# Mutations of a minibinder designed against a bacterial tRNA-uridine aminocarboxypropyltransferase

Target, a bacterial tRNA-uridine aminocarboxypropyltransferase: MPPRAARPPRCTRCNLAKHLCLCAEVPQVETRTRFVFLQHVMEVSKRSNTGGVAAIALSNAKLLIHGSMAGTLDMEILSEPGTWLLFPDGPTAPPDAPPPRQVVVLDANWSQARRMTQRLPELRALPRLVLPPPEPGLLMLREPSHPAGMSTLDAVARAVALLEGPEVAAPLARLAALRVRRIADCGTLN

Starting minibinder: GLTDEELDEKLDEIEEEYKDNGKFGKAIEFQIKIFRKQNDADEYDPDFIYKVLLELIKFKDVEDLIDFMEDFSGLDDKQMKELMKIVNQ

Predicted structure:
């Protein structure tokens, strides 16, 4: 059997191949809203993960790792008043509720995220922050947008735009666009 | 850390150890096939793959193993459907 090809060197911060690394491009974005990243260990360990990049960009962020083999997760922060979950299904906030003080972001694939919302009592009752569907533009979507197809970075940029306005979100939106361009130029994140 | 070759050897050893272990063995075999694909794609460090496998083989009950595979080892819905098909015949 032939030996495997040598693996490319990788960035120690973002785990992307060094020639794809985005760390020098990561902006610092301040938000009034706190973002709590609940990261599934299998997703955050993945070399293509974008949730870590989103968390580095947001100055008002906290990171929690779910599924760690080393210990139990402290979920107390999720019980704070004004906490919503960025997820398309579940309880809705009252129509006149104030904006969330903090938003939980699931850095997980769709199946993991859905299971987390069902299995973690701390998430089940949280009001949902639901992103609007992509605008139907003059350029028709070539295929429907689905939550499973949206990266964590894209979802966070859109949430910041919704909650804080497009100017605050613009650096994140540009970072998300840069990621797409580098994937297209290189063909793969691996 | 483990090289790709050392990971392959560890996967081979565990696959052989569990090949005649009924439904539990079939579930382990299924996960090892996925780990080989993930390693070929450079999706994870070999050390991380091996650590997850070592957690899987600590289970004594196939139902607990499958719950862990679904919740913590990262199987998506398609993979779970395939696993259940293989385990149930």
């Amino acid at each position: 059997m032939p030996p495997r090809a040598a693996r490319p060197p990788r960035c120690t911060r973002c785990n992307l191949a060094k020639h794809l690394c985005l760390c020098a491009e990561v902006p610092q974005v301040e938000t009034r809203t706190r973002f709590v990243f609940l990261q599934h260990v299998m997703e955050v360990s993945k070399r293509s993960n974008t949730g870590g990049v989103a968390a580095i960009a947001l100055s008002n962020a906290k990171l929690l790792i779910h599924g760690s083999m080393a210990g139990t997760l402290d979920m107390e922060i999720l019980s704070e008043p004004g906490t919503w979950l960025l997820f398309p299904d579940g309880p809705t906030a009252p129509p006149d509720a104030p904006p969330p003080r903090q938003v939980v972001v699931l850095d997980a694939n769709w199946s993991q995220a859905r299971r987390m919302t069902q299995r973690l009592p701390e998430l089940r009752a949280l009001p949902r922050l639901v992103l609007p569907p992509p605008e139907p533009g003059l350029l028709m979507l070539r295929e429907p947008s689905h939550p499973a197809g949206m990266s964590t970075l894209d979802a966070v940029a859109r949430a910041v735009a919704l909650l804080e306005g497009p100017e605050v979100a613009a650096p994140l939106a540009r970072l998300a666009a840069l990621r797409v361009r580098r994937i297209a130029d290189c063909g793969t994140l691996n | 850390g483990l090289t790709d070759e050392e990971l392959d050897e560890k996967l081979d050893e565990i696959e052989e150890e569990y090949k005649d272990n009924g439904k539990f063995g079939k579930a382990i075999e299924f996960q090892i096939k996925i780990f080989r694909k993930q390693n070929d794609a450079d999706e994870y460090d070999p050390d991380f793959i091996y650590k997850v496998l070592l957690e899987l083989i600590k289970f004594k009950d196939v139902e607990d193993l499958i719950d862990f595979m679904e919740d913590f080892s990262g199987l998506d819905d398609k993979q779970m459907k395939e696993l259940m098909k293989i385990v149930n015949q």

All structures and effects on binding were computed, not measured.

## Trial 1: S73M

S73M, in binder helix 4, ranked about level with the starting design and was not kept. Serine had only grazed target M42, whereas the longer, nonpolar methionine packed against it. Backbone hydrogen bonds shifted elsewhere, with no net benefit.

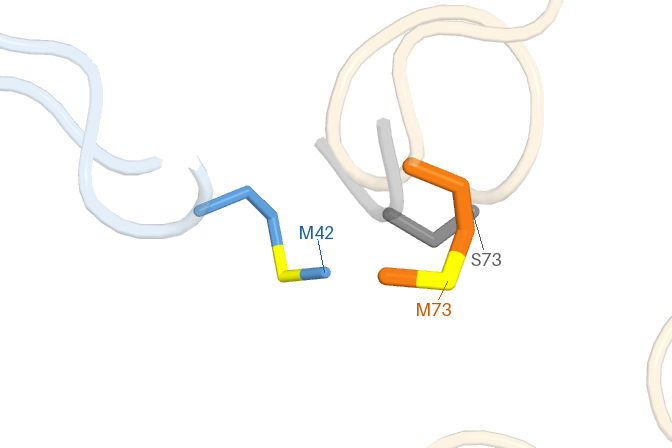
S73M beside target M42, with the old side chain gray, the new one orange and target residues blue. These views use one predicted model apiece and draw its polar contacts as dashes; the text follows the consensus of the predictions, so the two can differ.

## Trial 2: N39L/D40Q/F68Y

N39L/D40Q/F68Y ranked far higher than the starting design and became the running best. In helix 2, L39 kept the backbone hydrogen bond to target R7 but lacked asparagine's side-chain bond, and Q40 gave up a salt bridge to target R4. In helix 4, where F68 had made no steady contact, tyrosine hydrogen-bonded to target S68. Binder E43 also gained a bond to target S48. No single mutation could be credited.

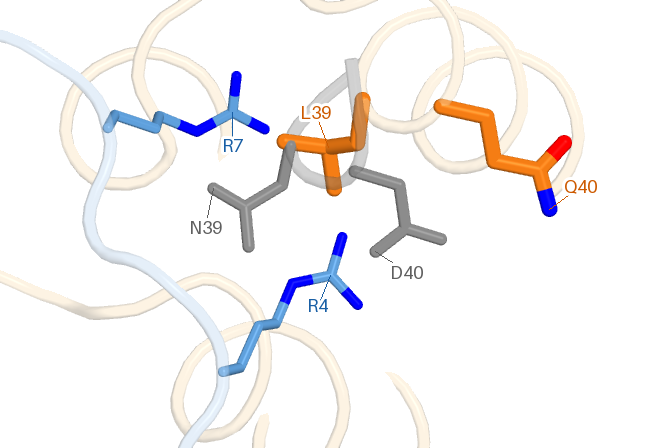
N39L and D40Q with target R4 and R7.

## Trial 3: Q38D

Q38D was predicted to strengthen binding and was carried forward. Neither residue at this helix 2 position touched the target steadily, so any effect was probably indirect, perhaps from added negative charge facing an arginine-rich target. Binder F35 now packed against target M42 and binder L39 against target R7, while binder D42 lost its salt bridge to target R47.

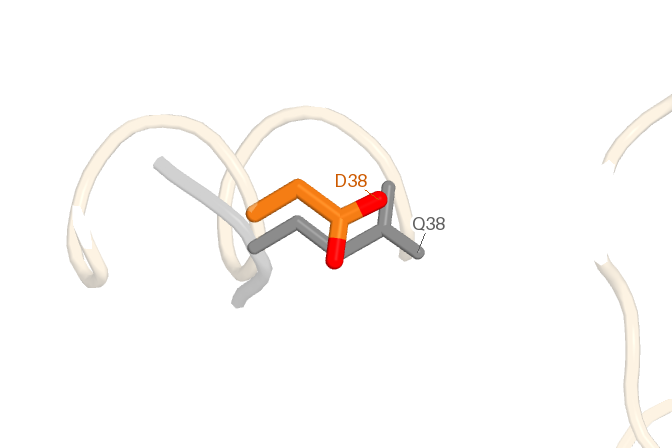
Q38D, with no target residue close enough to be drawn.

## Trial 4: S73M

S73M, tried again on the new running best, ranked worse and was dropped. This time methionine merely brushed target H40 and M42, and binder L39 and D77 lost their packing against target R7 and S111, respectively. Together with trial 1, this suggested that methionine alone offered no advantage here.

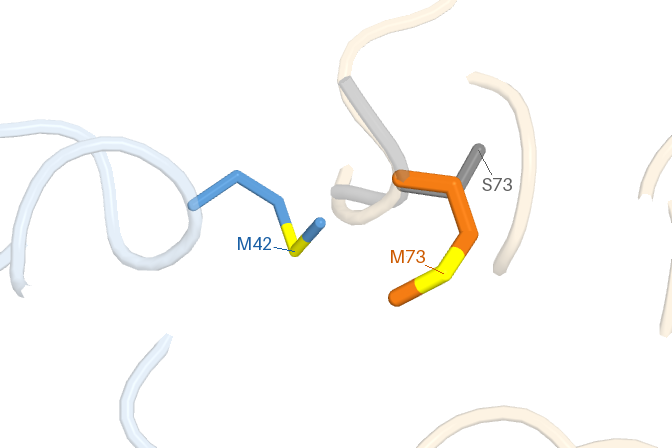
S73M with target M42.

## Trial 5: Y44N

Y44N was expected to be a weaker binder than the running best and was discarded. In the loop after helix 2, tyrosine had lain against target M42, S45 and K46 and hydrogen-bonded to the M42 backbone. Asparagine bonded to S45 and still packed on K46, but lost M42. A small amide apparently could not replace the broad ring and its far-reaching hydroxyl.

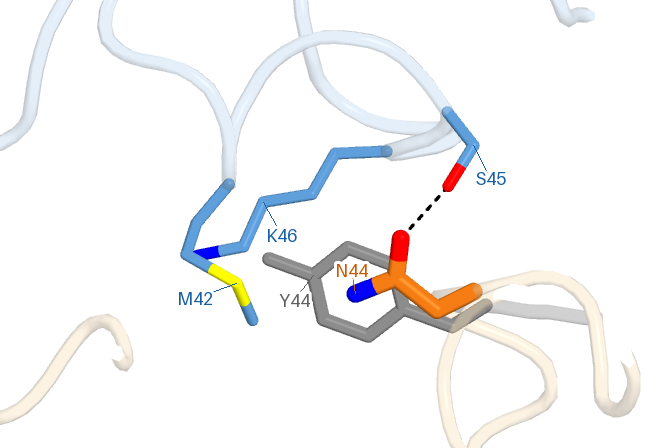
Y44N with target M42, S45 and K46.

## Trial 6: Q40D/L56V/E70R

Q40D/L56V/E70R was inferior to the running best by the score and was set aside. D40 restored the salt bridge to target R4, and position 56 in helix 3 made no steady contact either way. In helix 4, E70R removed salt bridges to target R115 and R119 and put a positive charge beside them, a plausible but unisolated cause.

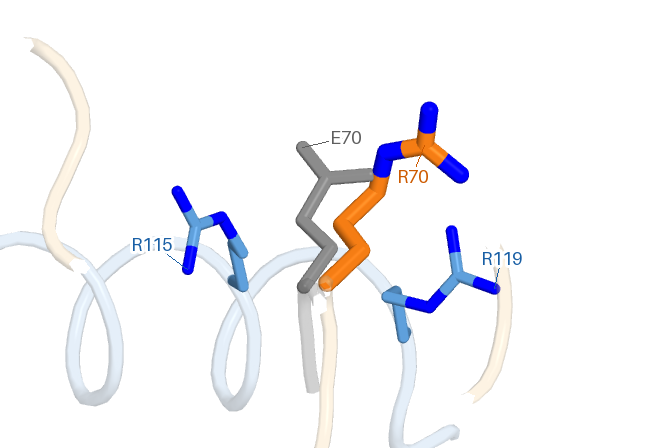
E70R with target R115 and R119.

## Trial 7: D42N/E55D/D71Y

D42N/E55D/D71Y ranked far below the running best and was not retained. In the binder loop, neutral N42 hydrogen-bonded to target R7 and R47, but the salt bridges to R7 and R10 were gone. The shorter D55 hardly reached target M69. In helix 4, Y71 packed against target H66, R115, M116 and R119 but lost aspartate's salt bridge to R119. The wider contact apparently did not make up for the lost charge pairing.

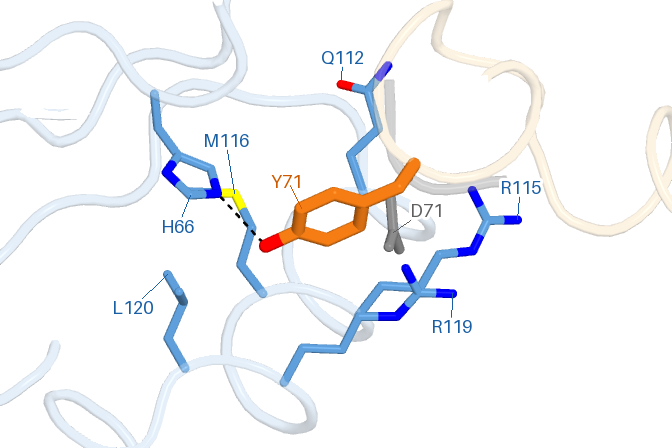
D71Y with target H66, Q112, R115, M116, R119 and L120.

## Trial 8: D42Q/Y68M/E70W

D42Q/Y68M/E70W was predicted to weaken binding greatly, leaving the running best unchanged. Q42 packed on target R7 and bonded to the target A5 backbone, without the salt bridges to R7 and R10. W70 still lay against target R115 but could not pair in charge with it or R119. M68 packed on target M69, which tyrosine had only grazed. As in trial 7, removing acids from both arginine clusters was the likely cost.

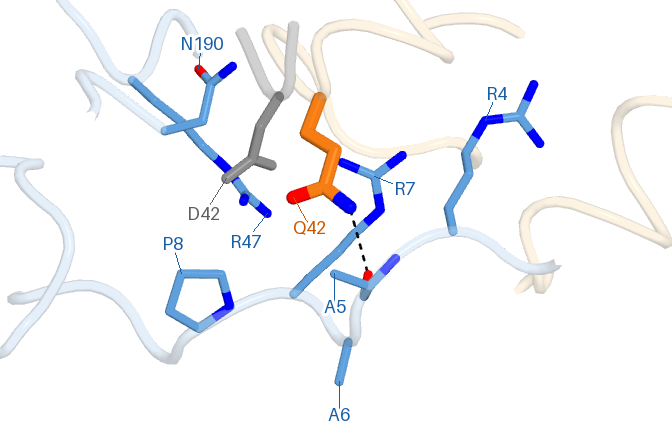
D42Q with target R4, A5, A6, R7, P8, R47 and N190.

## Trial 9: D8L/L39N/Q40D

D8L/L39N/Q40D ranked lower than the running best and was dropped. Position 8 in helix 1 had no steady contact before or after. The other mutations restored starting residues: N39 traded leucine's packing on target R7 for more hydrogen bonding, and D40 only skimmed target R4. Binder F35 lost its packing on target M42. The result was consistent with a benefit from L39/Q40, though D8L confounded the comparison.

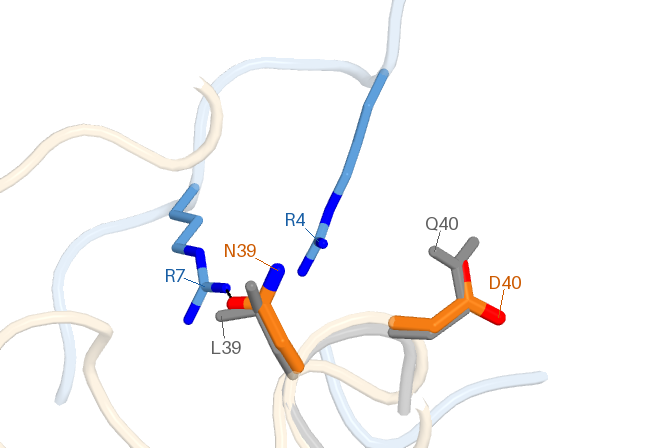
L39N and Q40D with target R4 and R7.

## Trial 10: D4T/L75S/M80W

D4T/L75S/M80W was expected to be a much weaker binder than the running best and was discarded. In helix 1, threonine lost D4's salt bridges to target R4 and R7, and binder L39 and D42 lost contacts with target R7 and R10, respectively. Backbone bonding from loop position 75 moved from target Q112 and R115 to S111. In helix 5, W80 reached target R115 no better than methionine had. Losing D4 may have loosened the hold on the target's N-terminal arginines.

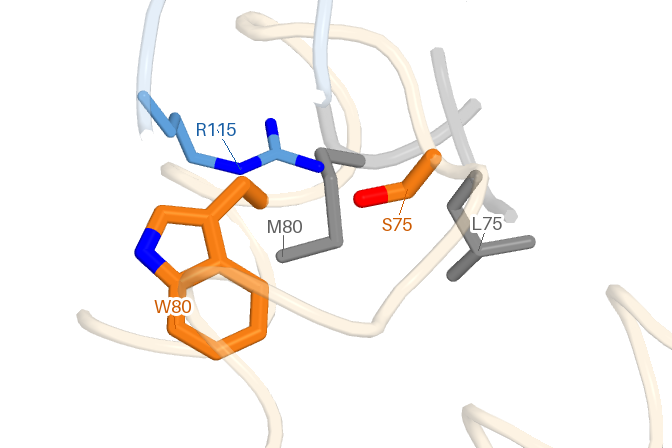
L75S and M80W with target R115.

## Trial 11: F72G/S73M/G74E

F72G/S73M/G74E, at the end of helix 4 and in the following loop, was superior by the score and became the running best. G72 gave up phenylalanine's packing on target H66 and G67, while M73 packed on target M42. Where G74 had made only glancing contact, glutamate lay against target H40, M42, E43, A108, N109 and Q112 and hydrogen-bonded to the N109 backbone. Filling this site may have outweighed the like charge of target E43, although the mutations were not separated here.

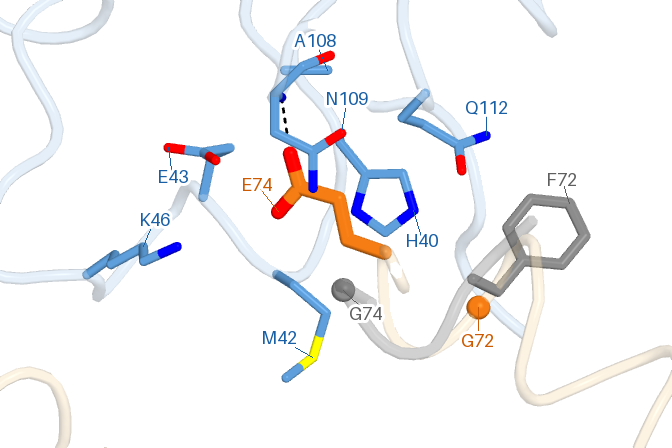
G74E and F72G with target H40, M42, E43, K46, A108, N109 and Q112.

## Trial 12: E43Y

E43Y ranked far worse than the running best and was not kept. In the binder loop, tyrosine preserved packing on target K46 and backbone pairing with R47, but lost glutamate's hydrogen bonds to target S48 and the backbone bond to R10. Binder D45 switched its salt bridge from target R10 to R47. This basic, polar site seemed to need a carboxylate's charge and bonding more than aromatic bulk.

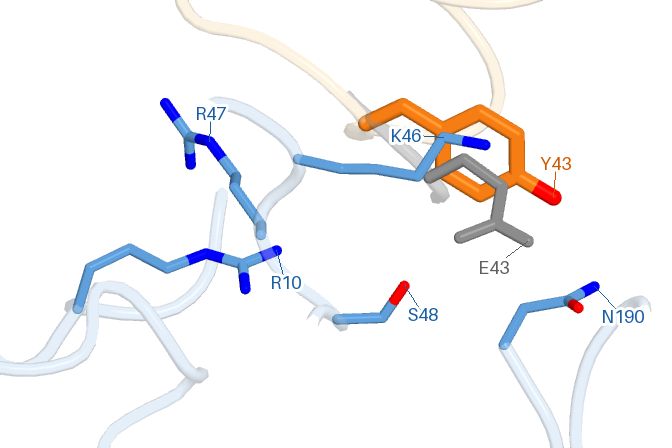
E43Y with target R10, K46, R47, S48 and N190.

## Trial 13: P46E/F48R/Y68F

P46E/F48R/Y68F ranked far lower than the running best and was discarded. Binder P46 and F48, in helix 3, had packed on target R7 and M42, respectively, and Y68 on target M69. The variant could not be placed reliably on the target, so its contacts were unknown. Charged replacements for nonpolar packing residues were a possible cause.

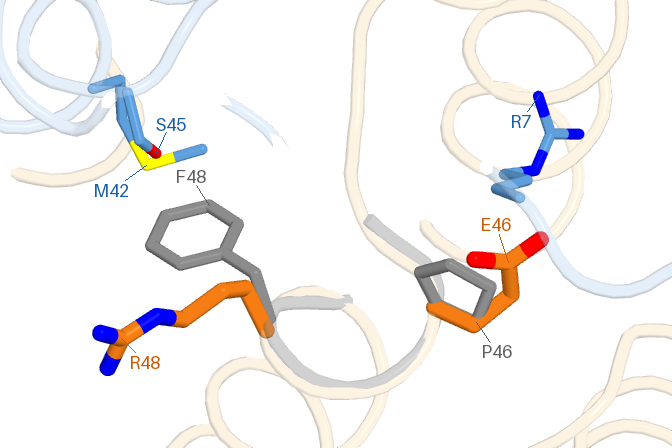
F48R and P46E, laid onto the earlier design's pose, with target R7, M42 and S45.

## Trial 14: F48L

F48L was predicted to weaken binding sharply and was dropped. Although leucine is also hydrophobic, this variant likewise lacked a dependable bound position. Phenylalanine's larger, flat ring may have been needed to cover target M42 or to support the binder's own fold. Its loss could also have accounted for trial 13.

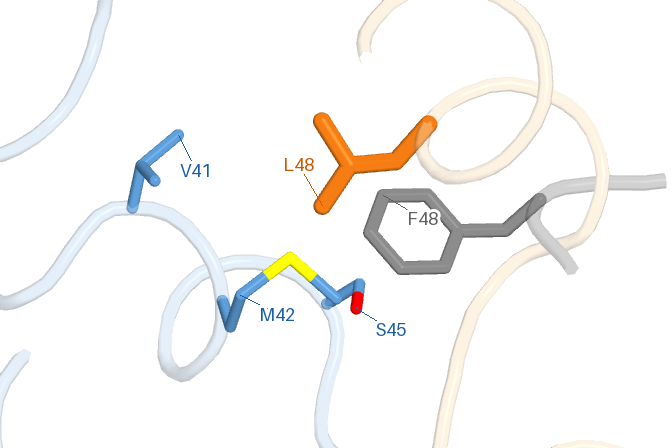
F48L with target V41, M42 and S45.

## Trial 15: E74G

E74G ranked worse than the running best, so glutamate stayed. Glycine made backbone hydrogen bonds to target N109 and Q112, but had no side chain to fill the site between target H40, M42, E43 and A108. Because binder G72 and M73 remained, this reversion isolated a favorable contribution from E74.

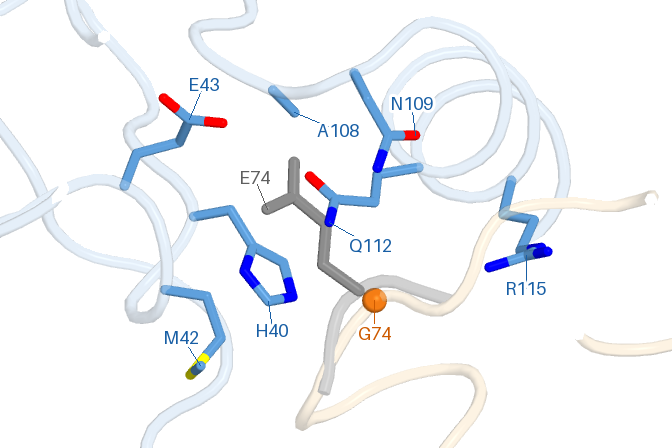
E74G with target H40, M42, E43, A108, N109, Q112 and R115.

## Trial 16: E5D/M73S/E74G

E5D/M73S/E74G was inferior to the running best by the score and was set aside. In helix 1, D5 gained a salt bridge to target R4, where E5 had made no steady contact. However, S73 only brushed target M42, and G74 kept just a backbone bond to target N109. The new charge pair apparently could not offset the lost packing.

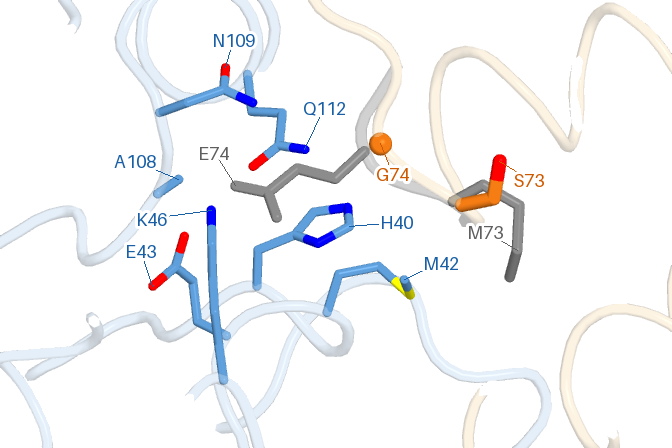
E74G and M73S with target H40, M42, E43, K46, A108, N109 and Q112.

## Trial 17: D45E/M73S/E74G

D45E/M73S/E74G was expected to be a weaker binder than the running best and was not retained. In the binder loop, the longer E45 packed on target R10 in place of aspartate's salt bridge. S73 and G74 again lost their predecessors' packing. Since E74G alone had ranked lower, the effects of D45E and M73S remained unresolved.

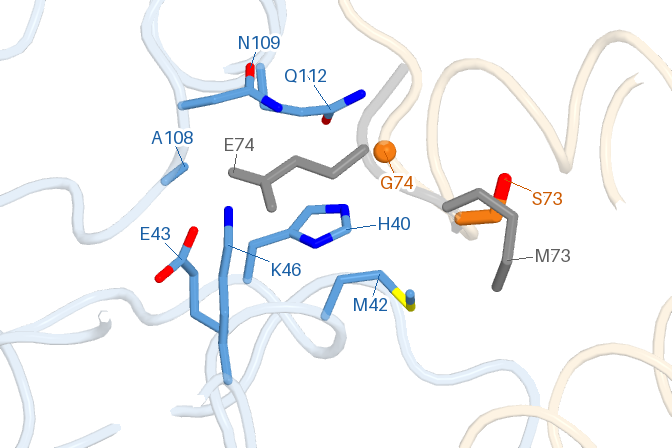
E74G and M73S with target H40, M42, E43, K46, A108, N109 and Q112.

## Final design and predicted preferences of the target

The best design overall came from trial 11 and carried Q38D/N39L/D40Q/F68Y/F72G/S73M/G74E. It ranked far above the starting design, with a confidently predicted interface.

Final minibinder: GLTDEELDEKLDEIEEEYKDNGKFGKAIEFQIKIFRKDLQADEYDPDFIYKVLLELIKFKDVEDLIDYMEDGMELDDKQMKELMKIVNQ

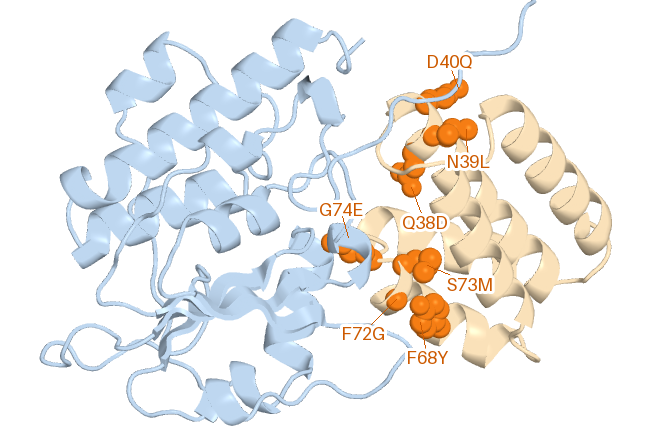
The final complex, with the target pale blue, the binder pale orange and side chains that differ from the start as orange spheres.

The predictions favored acids facing the target's basic patches: binder D4, D42 and D45 at target R4, R7 and R10, and binder E70, D71 and D77 at target R114, R115 and R119. Support for these came from contacts and combined mutations. Single mutations supported binder E43, bonded to target S48, and D38, away from direct contact.

Around target M42, the predictions favored aromatic binder residues Y44 and F48, with E74 filling the adjacent site and bonding to target N109. Binder L39 packed on target R7 and Y68 on target M69, but both arrived in a group; M73 appeared in an improved design only alongside G72 and E74.

The changes to avoid, by these predictions, were neutralizing or reversing the arginine-facing acids, shrinking Y44, F48 or E74, and replacing binder E43 with tyrosine. An added contact was not enough in itself: the salt bridge from binder D42 to target R47 reappeared in many lower-ranked variants.